The target is a cupin domain-containing protein from Actinomycetes.

Target sequence: MRIAPGEKVAEHDHPYSEEFIFLASGELRVDLDGEPVSLSAEQSLLVPRNVRHRLTNVGETEALAVFQLSPLAPRPELGHEDTEEGP

Starting minibinder sequence: SSEDGKEYFVFSFLVKGKELKKKLLEIAKEVEEDENAEKFVIMLQNLDKNEPPQAIRAQSKKEVEELIEEFLKEAEKADDDAEYIIFLLIIRN

A model of the two together, with the target as the first chain:
Amino acid sequence: MRIAPGEKVAEHDHPYSEEFIFLASGELRVDLDGEPVSLSAEQSLLVPRNVRHRLTNVGETEALAVFQLSPLAPRPELGHEDTEEGP
Amino acid sequence: SSEDGKEYFVFSFLVKGKELKKKLLEIAKEVEEDENAEKFVIMLQNLDKNEPPQAIRAQSKKEVEELIEEFLKEAEKADDDAEYIIFLLIIRN
């Protein structure tokens, strides 16, 4: 997912899933229930379920991020670059 | 998703505390045997605790192996029925 400078990813939460966020390049601010966490290139953050979050590109370049949701009963997948199956 | 000429593989595991050590040893073997990975991220979260989220930088193979050893120490104290989630990111050129 690419995020332009100054762009925000709409606030939401996931009632049944943890969300893994990895930032490949750029600078993000992640607001977790209104509390900010800075995410720089090559950092990851785990967002707990039921925590509202919003991402803002606070850098001057495009941010490249990888996201993964994990449901309550995930299955291991080896050598796989896919998204989790939802419930 | 490969946007910068690298490959990103994300795995997640939901395990009970009684199975946590076994899963961590399986992951340690997978990490050791991966000859193409440049960097990793591993995260372990006890779903029964409210721990503040923290940003974690990508790590070398050696650093992840050391972190798994620390997680194995935590697994020795885990309640059998506690729920844990593990995220593993593998980055390859």

All structures and binding outcomes here are computed predictions, not experimental measurements.

The F13V, L89G variant should bind the target far less tightly than the starting sequence, which remains the working design. The binder's F13 has no steady contact with the target, but its L89, on strand 4, rests against target F20 and F22. Glycine leaves no side chain to cover those rings and tends to destabilize strands, a plausible cause of the loss. The variant cannot be placed reliably on the target.

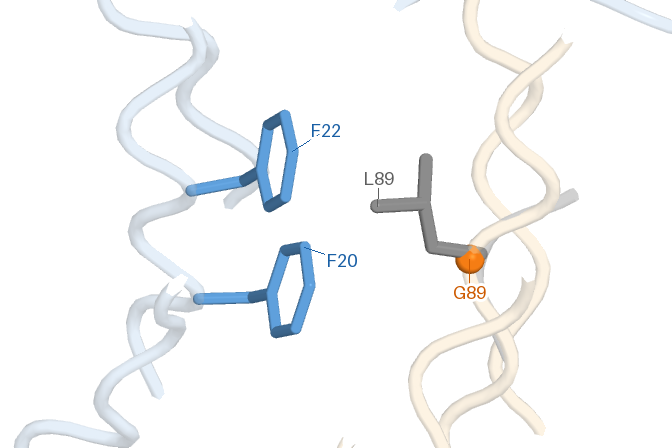
L89G near target F20 and F22, overlaid on the earlier design's pose, with the old side chain gray, the new residue orange and target residues blue. Here and below, any dashes link polar atoms that lie close in one sampled model; the description keeps to bonds found in a majority of the models.

The V10Q, F87N variant shows poorer predicted binding. In the working design, V10 on strand 1 touches target F20 and Q68, while F87 on strand 4 spans target E18, F20, L46, Q68 and S70. Polar amides probably make poor partners for the nonpolar part of this patch, although the new binding geometry is too uncertain to inspect.

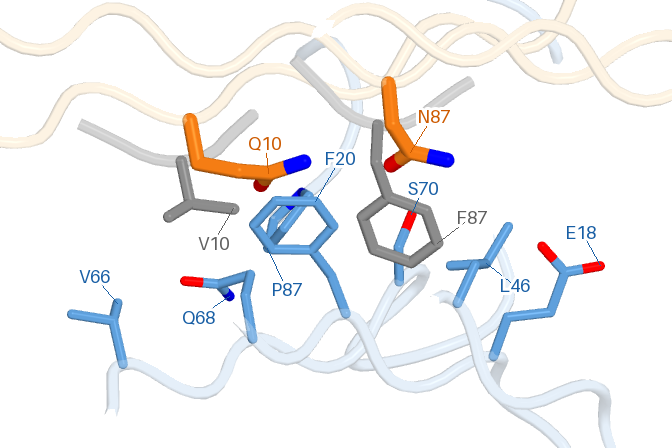
F87N and V10Q, with target residues including E18, F20, L46, Q68 and S70.

Swap in F9L, F87W and I91A and the design ends up a far weaker binder in the prediction, with no dependable placement. Binder F9 makes no lasting target contact, F87 makes broad contact, and I91 on strand 4 meets target F22. Tryptophan may be too bulky, alanine too short, or leucine disruptive to the fold, and these explanations cannot be separated.

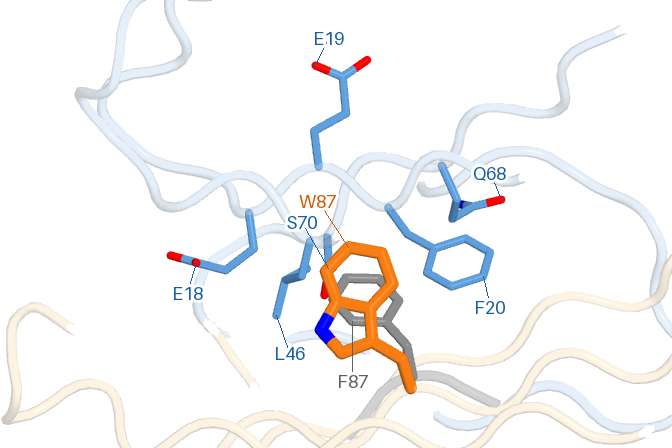
F87W overlaid on the earlier design's pose, near target E18, F20, L46, Q68 and S70.

Owing to S1R, E30Y and A58K, the modelled complex weakens. Neither the binder's terminal S1 nor its helical E30 steadily engages the target, whereas its loop residue A58 forms a backbone hydrogen bond with target E42. Lysine could in principle keep that bond, and without a trustworthy structure the contacts leave the loss unexplained.

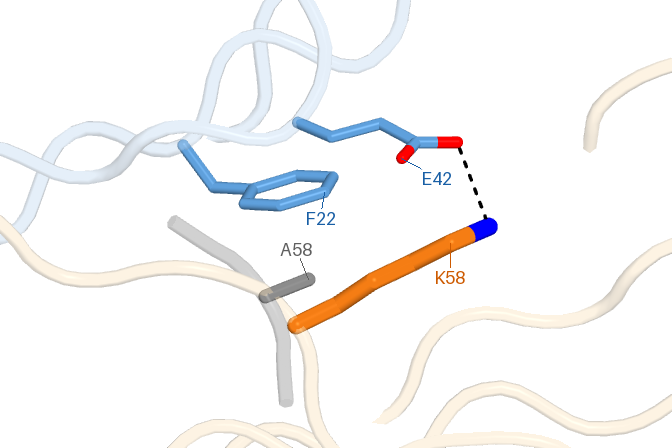
A58K with target F22 and E42.

Introduced into the working design, S12N and L89V produce essentially no net change in predicted binding and are not kept. On binder strand 1, S12 hydrogen-bonds to target S70, and asparagine reaches Q68 as well. Valine retains leucine's contacts with target F20 and F22, suggesting that a smaller hydrophobic side chain can serve at position 89.

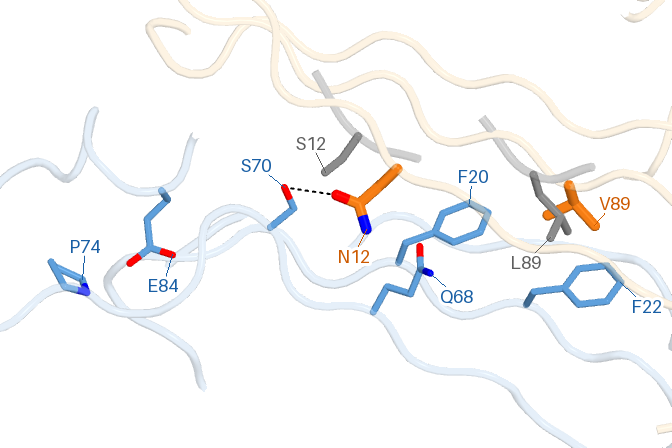
S12N and L89V, with target residues including F20, F22, Q68 and S70.

The S12Y, A55L, I85Q variant is expected to bind much less tightly than the working design. Beforehand, binder S12 bonds to target S70, A55 on strand 3 touches target Q43, and I85 on strand 4 lies against target E18 and S70. No reliable arrangement emerges afterward. Crowding by tyrosine and the loss of a nonpolar side chain at 85 are both possible causes.

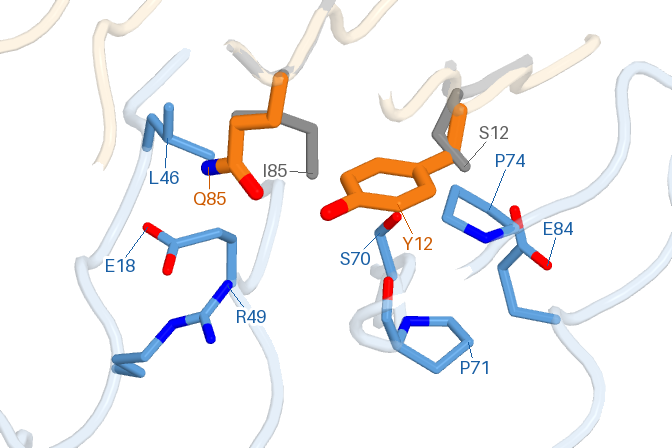
S12Y and I85Q overlaid on the earlier design's pose, with target residues including E18, S70 and P71.

The V10I, Q45R, F87M variant shows far better predicted binding and becomes the working design. On binder strand 2, arginine keeps glutamine's contact with target L46 and adds a salt bridge to target E18. Its long stem and charged tip suit a leucine lying beside an acid. Binder I10 adds target V66 to its contacts, while M87 keeps only target F20 and Q68. The salt bridge is an attractive explanation, but the substitutions share the credit.

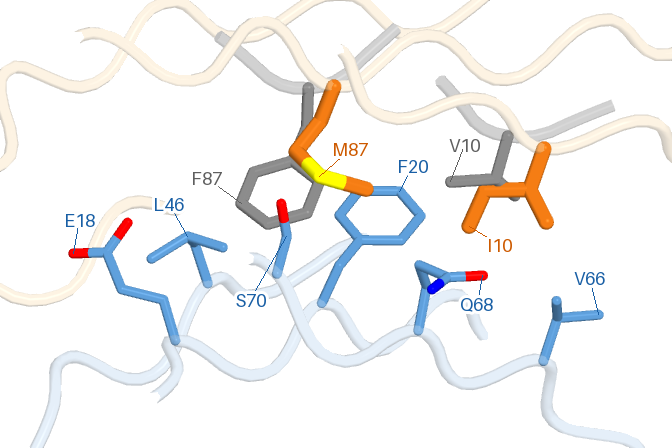
F87M and V10I with target E18, F20, L46, V66, Q68 and S70.

Swap in Y8H, R57T and I91Y and the result is predicted to be a much weaker binder. Binder Y8, on strand 1, covers target F22 and A24, and I91 meets the same F22 ring. Binder R57, on strand 3, only grazes target E42 and Q43. The new contacts are uncertain, but a smaller, more polar histidine and a bulkier tyrosine may spoil the fit around that ring.

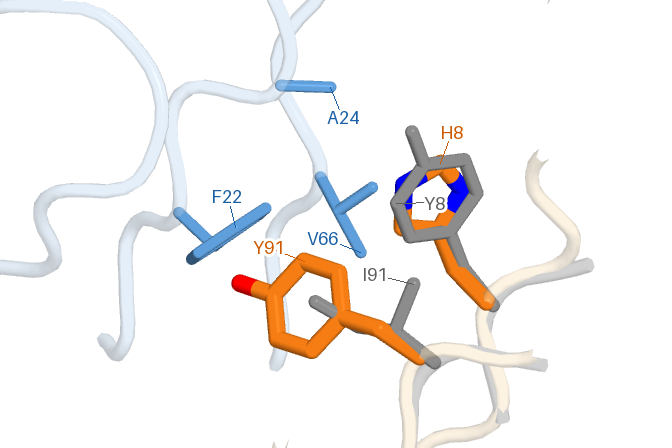
Y8H and I91Y overlaid on the earlier design's pose, with target F22, A24 and V66.

Owing to Q54E and M87F, the complex is predicted to strengthen, and both are carried forward. Restoring the binder's phenylalanine recovers contacts with target E18, L46 and S70, so a broad ring may fill this site better than flexible methionine. On strand 3, binder residue 54 keeps its backbone hydrogen bond with target L46, though a contribution from its new charge cannot be excluded.

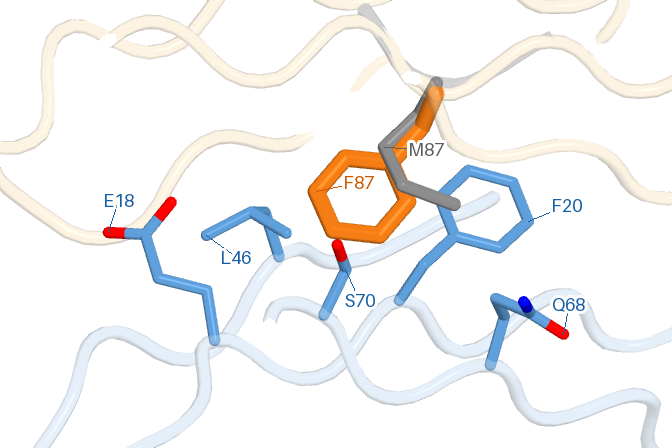
M87F with target E18, F20, L46, Q68 and S70.

Introduced into the working design, S12E, R45F and L47D produce a large loss in computed binding. Before the change, binder S12 bonds to target Q68, R45 pairs with target E18, and loop residue L47 touches target E18 and P71 while making a backbone hydrogen bond to target R49. The variant has no convincing placement. Removing a positive charge and adding negative ones near the target's E18 probably turns attraction into repulsion.

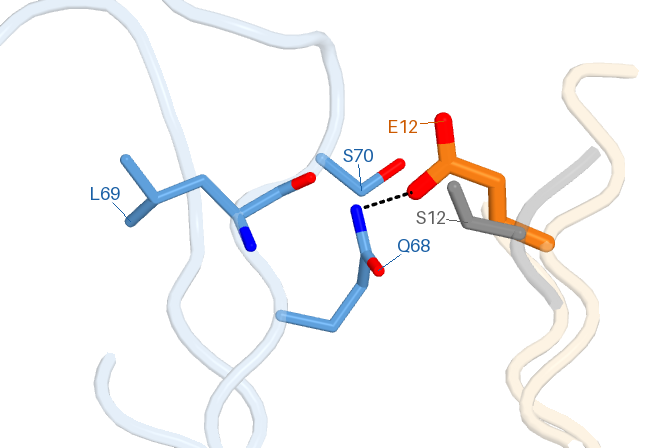
S12E with target Q68, L69 and S70.

The I56S, I85R variant should bind less tightly than the working design, according to the prediction. On binder strand 3, serine preserves the backbone pairing with target S44, although it favors strands less than isoleucine does. Binder R85 gains hydrogen bonds to target S70 but gives up packing against target E18 and P71. The new polar contacts apparently fail to repay what is lost.

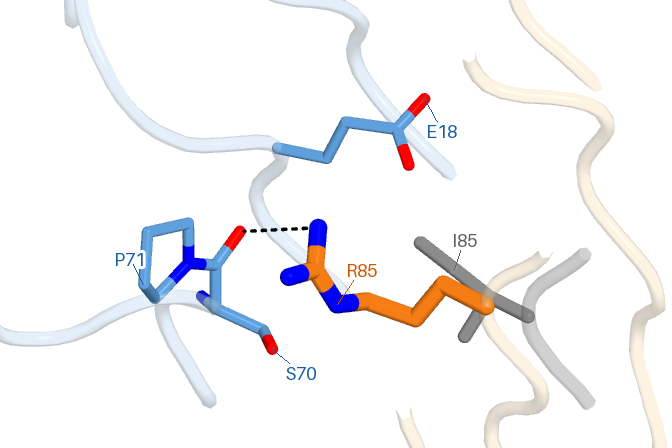
I85R with target E18, S70 and P71.

The M43K, R45V variant shows much poorer modelled binding. Binder M43, on strand 2, nestles against target F20, S44 and L46, of which lysine retains only L46. Binder V45 still touches target E18 and L46 but cannot form the salt bridge. Placing a charge in a hydrophobic patch while removing a well-paired one probably hurts on both counts.

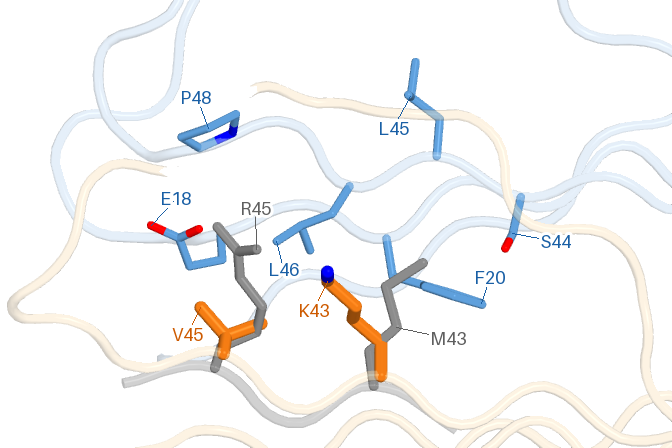
R45V and M43K with target E18, F20, S44, L45, L46 and P48.

Swap in E3R, R45F and R57K and the binder ends up far weaker in predicted affinity. Binder loop residue 3 loses its salt bridge to target R2, while residue 57 stays at the fringe of target E42 and Q43. Binder F45 lies against target E18, L46 and P48 but offers the acid no countercharge, again suggesting that packing alone cannot replace arginine here.

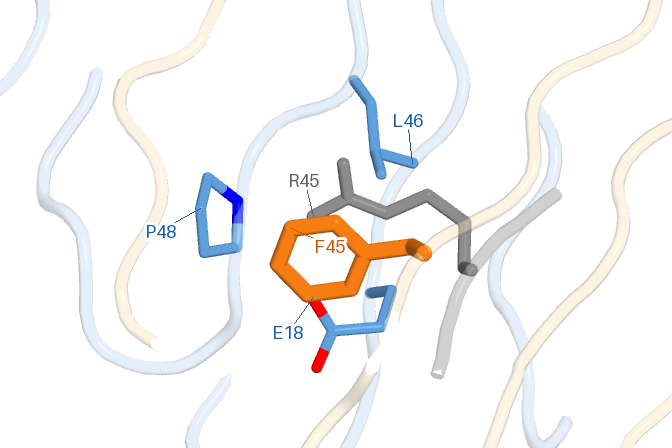
R45F with target E18, L46 and P48.

Owing to P53E and L89H, the computed complex weakens sharply. Binder loop residue 53 still touches target L32 and P48, and residue 89 still meets target F20 and F22, but polar groups now face these nonpolar partners. The backbone bond between binder E54 and target L46 also disappears, perhaps because proline helped to position the neighboring strand.

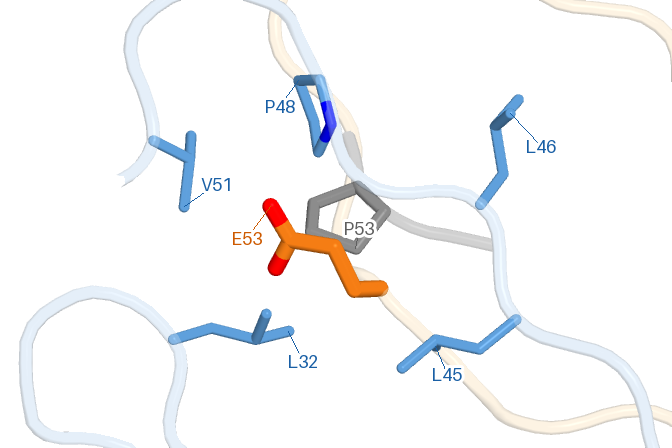
P53E with target L32, L45, L46, P48 and V51.

Introduced into the working design, I85K, F87K and L89F produce a steep drop in predicted binding. Both lysines form salt bridges with target E18, and binder F89 stays against target F20 and F22. However, binder residue 87 loses target L46 and residue 85 loses target P71. Extra charge pairing seems a poor exchange for nonpolar packing on strand 4, and the larger ring at 89 may add strain.

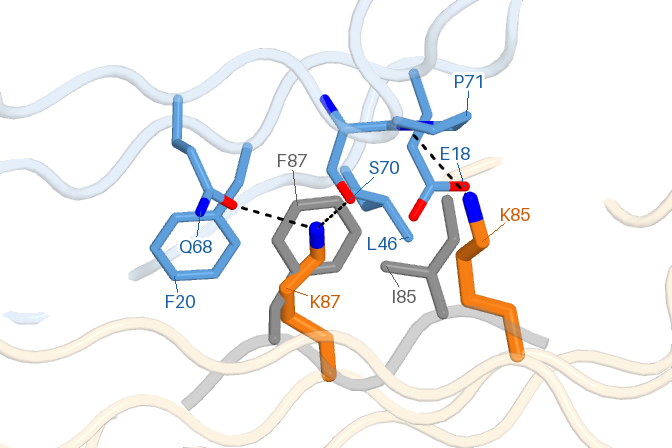
F87K and I85K with target E18, F20, L46, Q68, S70 and P71.

The V41T, K49S variant is expected to hold the target less tightly than the working design does. Binder V41, on strand 2, touches target F20 and F22, whereas threonine keeps only F20. It has nearly valine's shape, so its hydroxyl may be what suits the rings poorly. Binder loop residue 49 also loses a glancing contact with target R49.

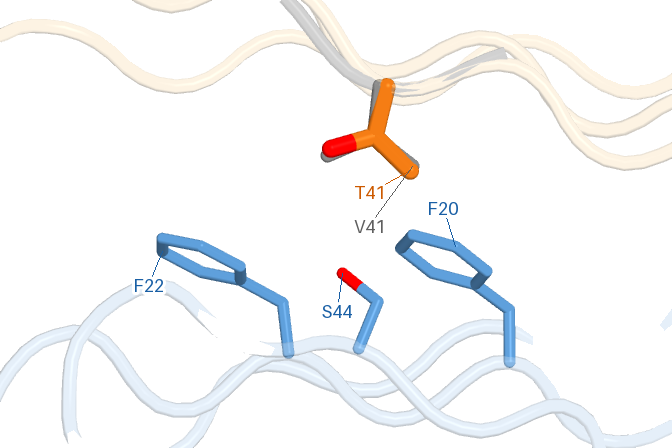
V41T with target F20, F22 and S44.

The I10V, A55I, I85V variant shows better computed binding and takes over as the working design. Where binder A55 only brushes target S44 and L45, isoleucine settles against target Q43 and L45. Binder V10 keeps target F20, V66 and Q68. Binder V85 retains only target S70, while the binder's L14 now reaches target P71. Fuller packing at 55 may help, but its effect is not isolated.

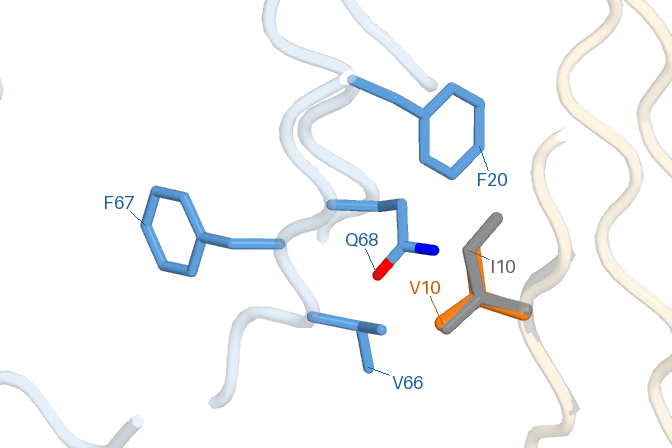
I10V with target F20, V66, F67 and Q68.

Swap in E3R and I55L and the binder is predicted to bind much like the working design, which stays unchanged. Leucine keeps isoleucine's contacts with target Q43 and L45. Binder E3 has no steady partner at this stage, and arginine pairs with target E62 while approaching the like charge of target R2, effects that may offset each other.

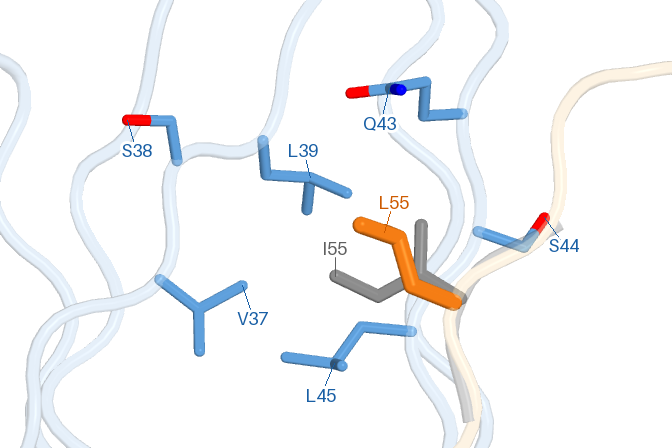
I55L, with target residues including L39, Q43, S44 and L45.

The best design overall is therefore the one produced by I10V, A55I and I85V. It has a confidently modelled interface and is predicted to bind far better than the start. With positions 10 and 87 back at their original residues, its net substitutions are Q45R, Q54E, A55I and I85V.

Final sequence: SSEDGKEYFVFSFLVKGKELKKKLLEIAKEVEEDENAEKFVIMLRNLDKNEPPEIIRAQSKKEVEELIEEFLKEAEKADDDAEYVIFLLIIRN

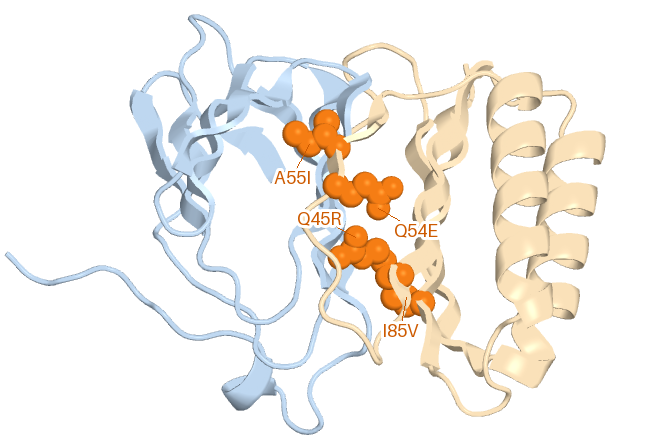
The whole final complex, with the target pale blue, the binder pale orange and side chains that differ from the start as orange spheres.

For this target, the predictions favor a hydrophobic sheet face over target F20, F22, L46 and V66. The binder supplies it with aromatic Y8 and F87, flexible M43, and aliphatic side chains at 10, 41, 89 and 91. Alongside, the backbones of binder residues 54, 56 and 58 pair with target L46, S44 and E42, supported by proline at 53 and isoleucine or leucine at 55.

Around the rim, the favored design places arginine at 45 against target E18, lysines at 6 and 39 against target E42, a small polar residue at 12 near target Q68, and nonpolar residues at 47 and 85. Since substitutions always come in groups here, each preference is an inference. Taken together, the predictions argue against stripping side chains from the hydrophobic face, making it polar or charged even to gain hydrogen bonds or salt bridges, and removing the positive charge that position 45 presents to target E18.